Interviewer: The target is the viral A-type inclusion protein from Gilvibacter, possibly a single domain of it: MNLRHFLSVIVASLALLSCQNEMEAVVAVHDELMPKMTTISRLQEQLSESLPDSIRSEKQQAVIDELEAANDAMMDWMQDFGTAFDFEEINKGKPLTAAKQDSLKKYALSVQALKTQMLAAIANGQKAFETLKQNR

The starting binder is a nanobody: EVQLVESGGGLVQAGGSLRLSCAASGSISSVRMMGWYRQAPGKQRVVVASIDSDGDTAYSNSVKGRFTISRDNAKNTVYLQMNSLKPEDTAVYYCWLVGPRALFYWGQGTQVTVSS

Co-folded model of the target and the binder:
Amino acid sequence: MNLRHFLSVIVASLALLSCQNEMEAVVAVHDELMPKMTTISRLQEQLSESLPDSIRSEKQQAVIDELEAANDAMMDWMQDFGTAFDFEEINKGKPLTAAKQDSLKKYALSVQALKTQMLAAIANGQKAFETLKQNR
Amino acid sequence: EVQLVESGGGLVQAGGSLRLSCAASGSISSVRMMGWYRQAPGKQRVVVASIDSDGDTAYSNSVKGRFTISRDNAKNTVYLQMNSLKPEDTAVYYCWLVGPRALFYWGQGTQVTVSS
Repeated sequence: MNLRHFLSVIVASLALLSCQNEMEAVVAVHDELMPKMTTISRLQEQLSESLPDSIRSEKQQAVIDELEAANDAMMDWMQDFGTAFDFEEINKGKPLTAAKQDSLKKYALSVQALKTQMLAAIANGQKAFETLKQNR
Repeated sequence: EVQLVESGGGLVQAGGSLRLSCAASGSISSVRMMGWYRQAPGKQRVVVASIDSDGDTAYSNSVKGRFTISRDNAKNTVYLQMNSLKPEDTAVYYCWLVGPRALFYWGQGTQVTVSS
């Protein structure tokens, strides 16, 4: 075994660790967002209780719809992700095929988009609810 | 892996009640949330009710006050008591479970049909 062969083995091993790190990064973002589903649902309920359908403005309805859409997007993301990768790939570090490595990059982008959507919905919902509390 | 089995669906007249059950089986290290969603033909999925590990519940506006979600932690079973049923509640109801590490499971669904 010559030096070039030995160095090639080391580089290949580092590339495999990098792929495993990308899976861990995606999962970590999702797990950070998971508790925010409850926050979103509670905001949606609080706004809906304070604003029965008969008195709700179009702007207020849009905030409520945005909250619902954010939780729906999280549910959709989880179903898509769980269909794209099997249990051993997510939980046991099973190596990904080249096609699944490409898919993982897509999910790395989409989980960030999901984070942006969920945080925006929460911010808008919190602002709407605090405005209602102050105007009572 | 986890498998979810729903039961309790059926045909009922408007104003009636049904109780759905969902049993989770398999290797479950942690349950972060369980719940129900429904899907009517040609419609988008709608999350109906959820219950988290602290026992905190949430409901969609369309069912709040009529449906009650509850959980038996010892059995990893979730229930949906559906009262004052309306024809617009007609759908396939799916149980779902969220674990750690983006793990998400759902069942095969149970049909609920509410006749007018």

Where do they meet?

Designer: On the target's helices, where M34, M75, M78 and F87 offer nonpolar surface among acidic residues such as E24, D31 and E45. The binder uses both its CDR loops and its framework. All structures and outcomes here are computed predictions, with nothing measured. Numbering runs sequentially along each chain, without an antibody scheme.

Interviewer: What does S30->N do to the binder?

Designer: S30, in CDR1, has no lasting contact with the target. The variant ranks about level with the start, which remains the running best. Asparagine makes no steady contact either, which probably explains the tie.

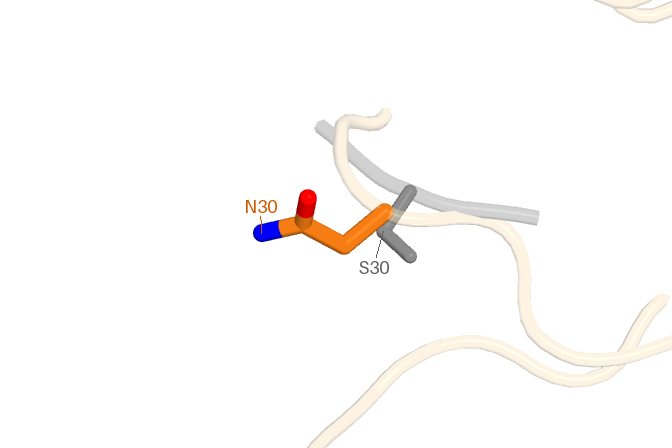
The binder's S30->N edit, with the old side chain gray and the new one orange; target residues, blue in close-ups, are too distant to appear. The close-ups each come from a single predicted structure, whose polar contacts are dashed; the text goes by what most predictions agree on, which may be fewer bonds.

Interviewer: And R101->S?

Designer: R101, in CDR3, forms a salt bridge with target E24, rests against V27, and hydrogen-bonds to the backbone of I90, while its own backbone bonds to target D31. Predicted affinity falls sharply. The variant has no reliable placement on the target, so its contacts are unknown. Serine presumably lacks the reach and charge to tie those residues together.

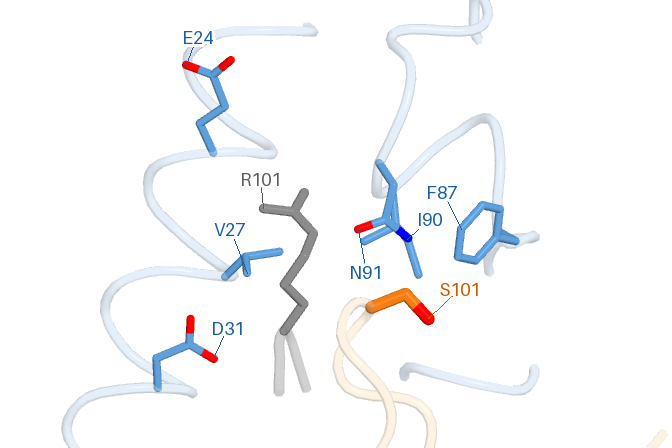
R101->S with target residues including E24, V27, D31 and I90.

Interviewer: What about P100->K, R101->K and F104->I together?

Designer: Beside R101, P100 grazes target D31, and further along CDR3, F104 lies against target M75, M78 and Q79. This variant ranks far lower, with no dependable pose. Lysine keeps arginine's charge without its broad hydrogen-bonding tip, and isoleucine lacks phenylalanine's ring, but any of the edits could be responsible.

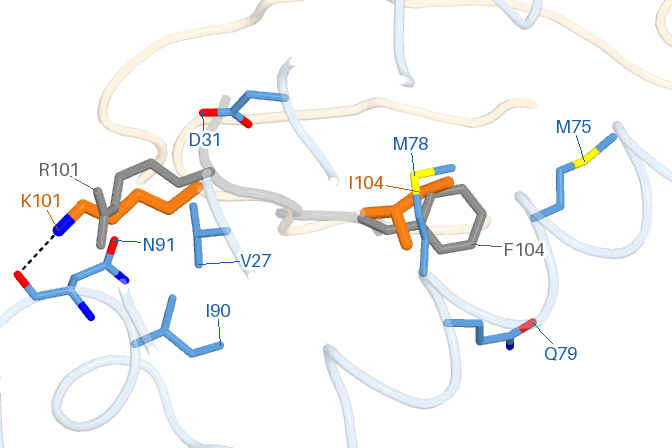
R101->K and F104->I with target residues including V27, D31, M75 and M78.

Interviewer: How does L103->V fare?

Designer: L103, in CDR3, sits against target F87 and N91. The variant comes out behind in the prediction, so the start is still the running best. Valine keeps F87 but loses N91, suggesting that it is too short to span both.

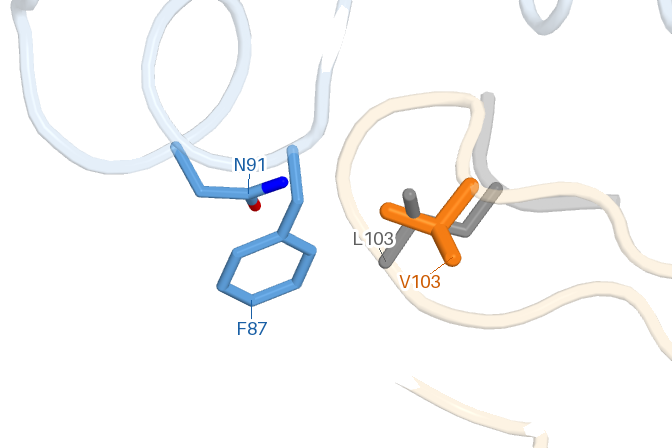
L103->V beside target F87 and N91.

Interviewer: What happens with M34->T, T57->I and P100->Q?

Designer: The binder's own M34, in CDR1, has no steady target contact. T57, in CDR2, only brushes target E45, as P100 does target D31. Predicted affinity rises, and all three edits enter the running best. The new residues are just as peripheral as the old, so the contacts don't explain the gain, and no single edit can take credit.

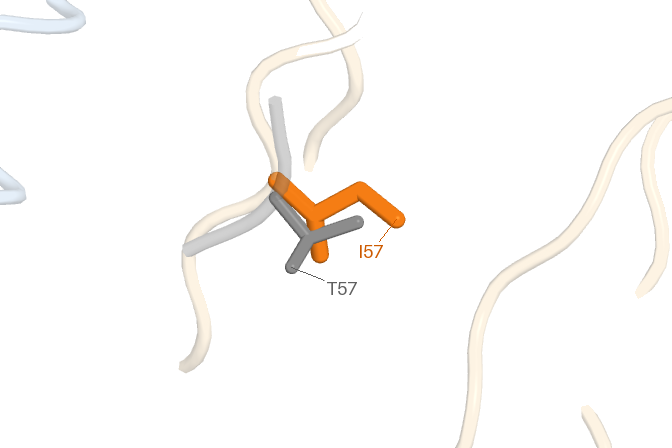
T57->I, with no target residue near enough to draw.

Interviewer: On that background, what about R32->N with F104->H?

Designer: R32, in CDR1, leans on target M34 and here hydrogen-bonds to the backbone of D31. F104 covers target M75, M78 and Q79. The variant is expected to be a much weaker binder. N32 hardly reaches M34 and drops the hydrogen bond, and H104 loses M75, although binder R101 gains a bond to target N91. Smaller polar side chains probably cover these methionines poorly, though their separate effects are unknown.

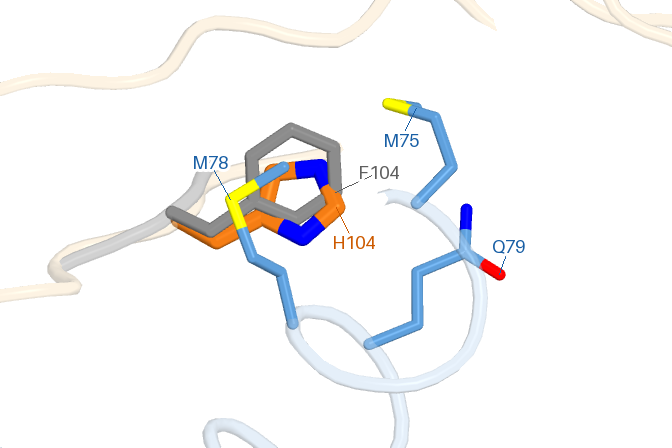
F104->H with target M75, M78 and Q79.

Interviewer: And R32->M alone?

Designer: It replaces the same arginine, with its hold on target M34 and the D31 backbone. This variant ranks higher and becomes the running best. M32 gives up the hydrogen bond and settles against both D31 and M34. A long, uncharged side chain may suit that methionine surface because it costs less to remove from water.

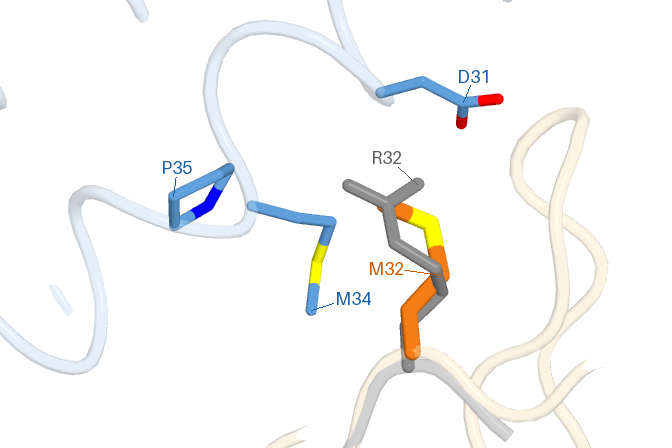
R32->M with target D31, M34 and P35.

Interviewer: What does A58->V do?

Designer: A58, in CDR2, lightly touches target S41 and E45. Predicted affinity is essentially unchanged, and the edit is not kept. Valine rests on S41, and binder A102 picks up target V27, but the added contact apparently brings little net benefit.

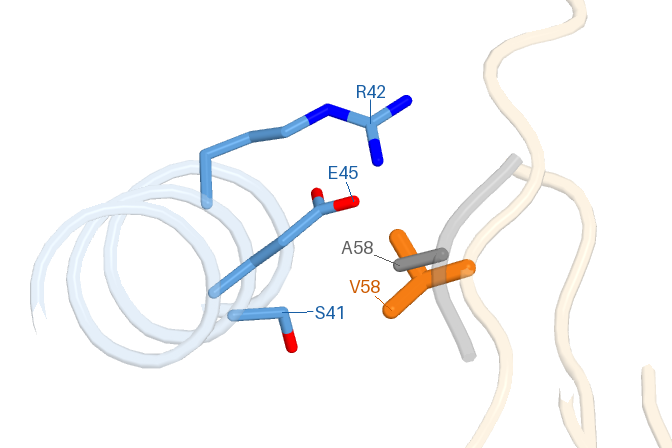
A58->V with target S41, R42 and E45.

Interviewer: How about A58->T, R101->Y and F104->Y?

Designer: A58 has those faint contacts, R101 engages target E24, V27, D31 and I90, and F104 covers target M75, M78 and Q79. The variant comes out far behind in the prediction. T58 meets target S41 and R42, and Y104 keeps phenylalanine's partners. Y101 retains V27 and D31 but loses E24 and I90. Elsewhere, binder N61 gains packing against target S48, while binder V47 leaves target M75. The lost salt bridge is a plausible cause, though it isn't isolated here.

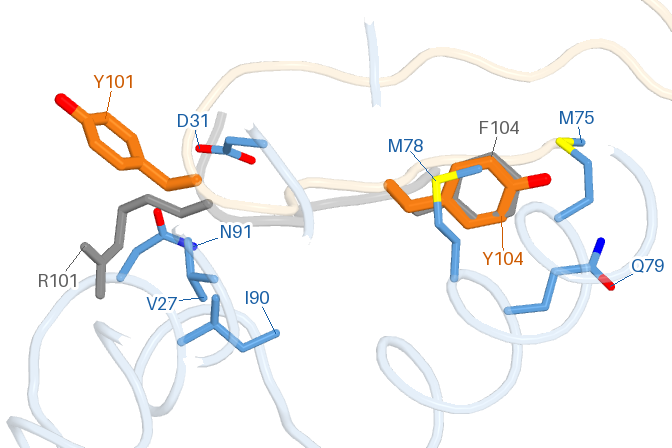
R101->Y and F104->Y with target residues including V27, D31, M75 and M78.

Interviewer: What comes of A58->G, A102->T and Y105->L?

Designer: A58 skims target S41 and E45. In CDR3, Y105 skims target F87, while A102 nestles against target H30 and F81 and bonds through its backbone to D31. Predicted affinity drops steeply, and no trustworthy pose emerges. Branched threonine might crowd alanine's niche, but the other edits could also contribute.

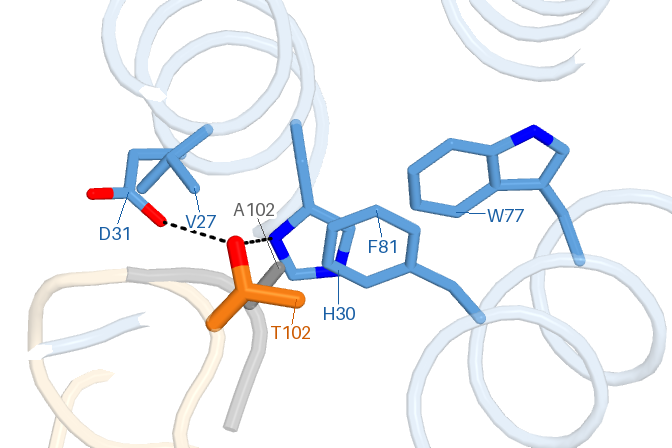
A102->T among target V27, H30, D31, W77 and F81.

Interviewer: And D56->E?

Designer: D56, in CDR2, pairs with target R42 in the starting design but only grazes target T38 in the running best. The variant ranks about the same, so aspartate stays. The longer glutamate lies against R42 and forms a salt bridge with it. Competition from water may leave that pairing worth little.

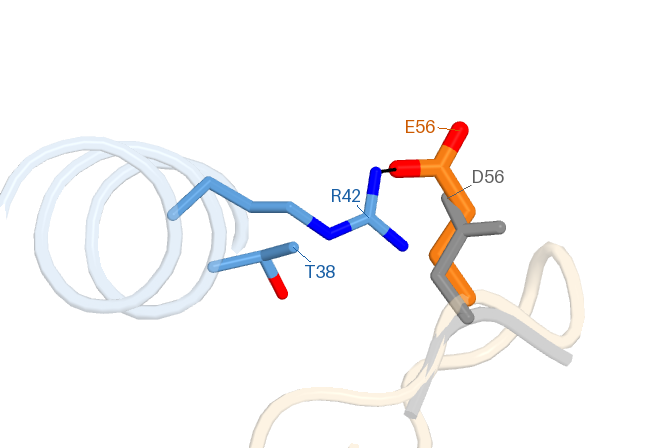
D56->E with target T38 and R42.

Interviewer: What if D56->E and A58->V are combined?

Designer: The old residues make only glancing contact, D56 with target T38 and A58 with target S41 and E45. The prediction is again roughly a tie, and neither edit is carried forward. E56 pairs with target R42 and V58 meets S41, which suggests that this patch offers little to gain.

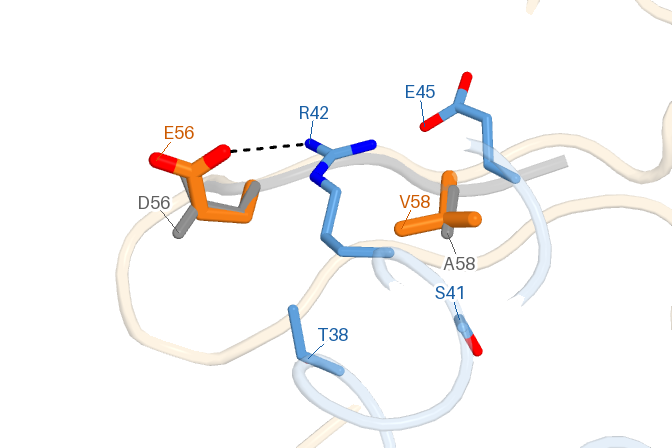
D56->E and A58->V with target T38, S41, R42 and E45.

Interviewer: How do D52->G and Y105->N fare?

Designer: D52, in CDR2, hydrogen-bonds to target T38, and Y105 brushes target F87. The variant ranks much lower. Glycine loses that bond, and N105 has no stable contact. Binder L103 also lets go of target I90 and N91, binder M32 trades target D31 for P35, and binder A102 gains a backbone bond to target H30. The old residues may help seat the loops, but their roles can't be separated.

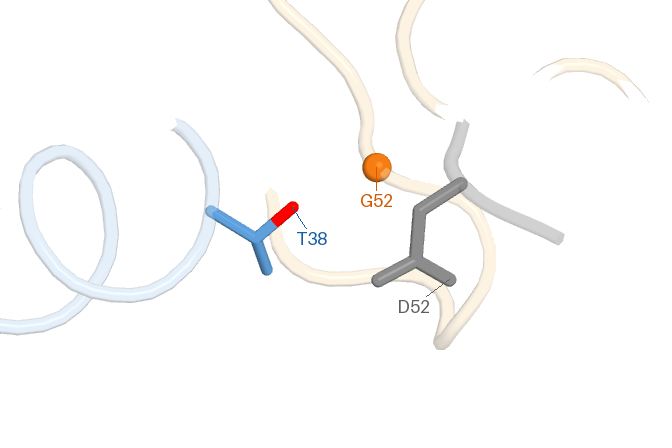
D52->G beside target T38.

Interviewer: What about D52->N, V98->D and R101->N?

Designer: D52 bonds to target T38, V98 in CDR3 rests on target M34 and M78, and R101 holds target E24, V27, D31 and I90. A far weaker binder is expected. Both asparagines make only faint contact, the E24 salt bridge disappears, and D98 loses M78, though binder A102 gains V27. Placing a charge among methionines probably adds to the cost of losing arginine.

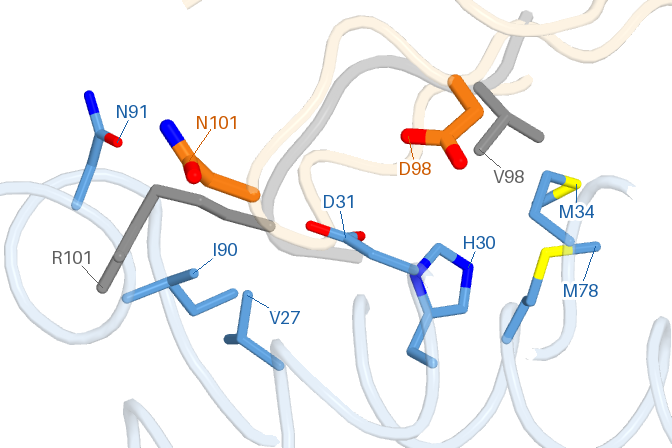
R101->N and V98->D with target residues including V27, D31, M34 and M78.

Interviewer: And R101->K, A102->L and Y105->W?

Designer: R101 spans target E24 to I90, A102 fits against target H30 and F81, and Y105 just reaches target F87. Predicted affinity falls a long way, with no convincing pose to inspect. Lysine may not replace arginine's hydrogen bonding, and the bulkier residues may not fit, but both ideas are conjecture.

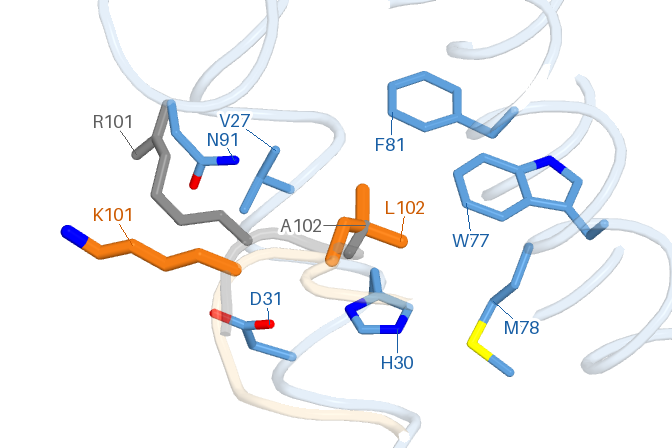
A102->L and R101->K with target residues including V27, H30, D31 and F81.

Interviewer: What do S30->N and G99->L do together?

Designer: Neither S30 nor G99, in CDR3, holds a contact with the target. The variant comes out ahead in the prediction, and both edits join the running best. The new residues make no steady contact either, while target N91 gains a hydrogen bond from binder R101 and loses its packing with binder L103. Since S30->N alone is neutral on the starting design, G99->L is the likelier contributor, perhaps by stiffening the loop.

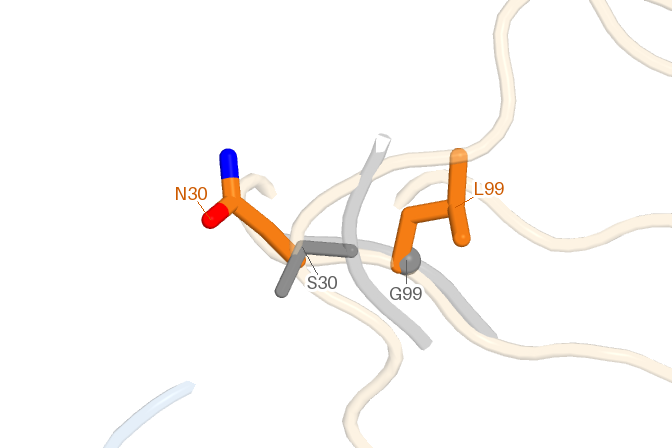
G99->L and S30->N, with no target residue close enough to show.

Interviewer: How about M33->Y with A102->H?

Designer: M33, in CDR1, lies against target M34 and M37. A102 sits by target H30 and F81, with its backbone bonded to D31. The variant ranks far lower. The binder shifts, with Y33 meeting target M34 and P35, and H102 meeting target F81 and I90 and bonding to N91. New contacts appear, including a salt bridge from binder R45 to target D72, but binder E1 and M32 lose their packing. The larger rings probably push the binder out of its seat.

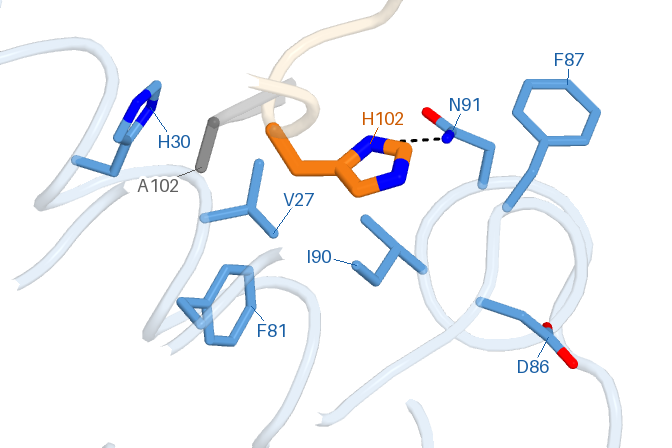
A102->H with target residues including H30, F81, I90 and N91.

Interviewer: And M32->K?

Designer: M32 rests against target D31 and M34. Predicted affinity falls, so methionine stays. Lysine makes no lasting contact despite the nearby acidic D31. Together with the arginine and asparagine variants, this suggests that the position rewards nonpolar packing over charge or polarity.

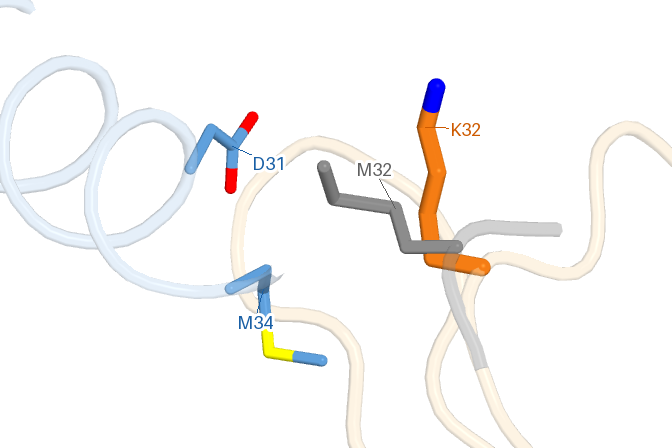
M32->K with target D31 and M34.

Interviewer: Which design is best overall?

Designer: The one carrying S30->N, R32->M, M34->T, T57->I, G99->L and P100->Q. It ranks far higher than the start, and its interface is predicted with confidence.

Its sequence is: EVQLVESGGGLVQAGGSLRLSCAASGSISNVMMTGWYRQAPGKQRVVVASIDSDGDIAYSNSVKGRFTISRDNAKNTVYLQMNSLKPEDTAVYYCWLVLQRALFYWGQGTQVTVSS

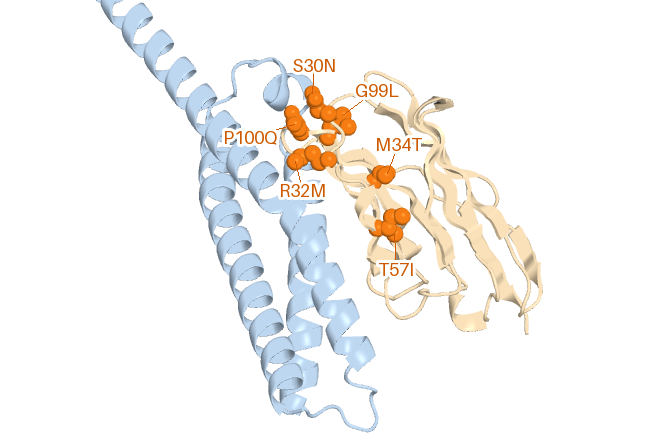
The final complex, with the target pale blue, the binder pale orange and side chains that differ from the start as orange spheres.

Interviewer: What does this target want from a binder?

Designer: The predictions favor an interface built around CDR3. That means arginine at 101 to reach target E24 and I90, a small alanine at 102 against target H30 and F81, and leucine at 103 on target F87 and I90. They also favor nonpolar cover for the target's methionines, supplied by binder M32, M33, V47, W96, V98 and F104. Around that core, binder D52 bonds to target T38, while framework R45 pairs with target D76 and framework K64 with target E45 and E49.

Single edits support the choices at 32, 101 and 103, while the rest depend on combined edits or modelled contacts. Residues with little direct contact are worth varying, whereas extra contacts from 56 and 58 bring no clear predicted gain. The predictions argue against replacing R101, shortening L103 or putting a positive charge at 32 and, less certainly, against enlarging A102, removing D52 or setting polar side chains against the target's methionines.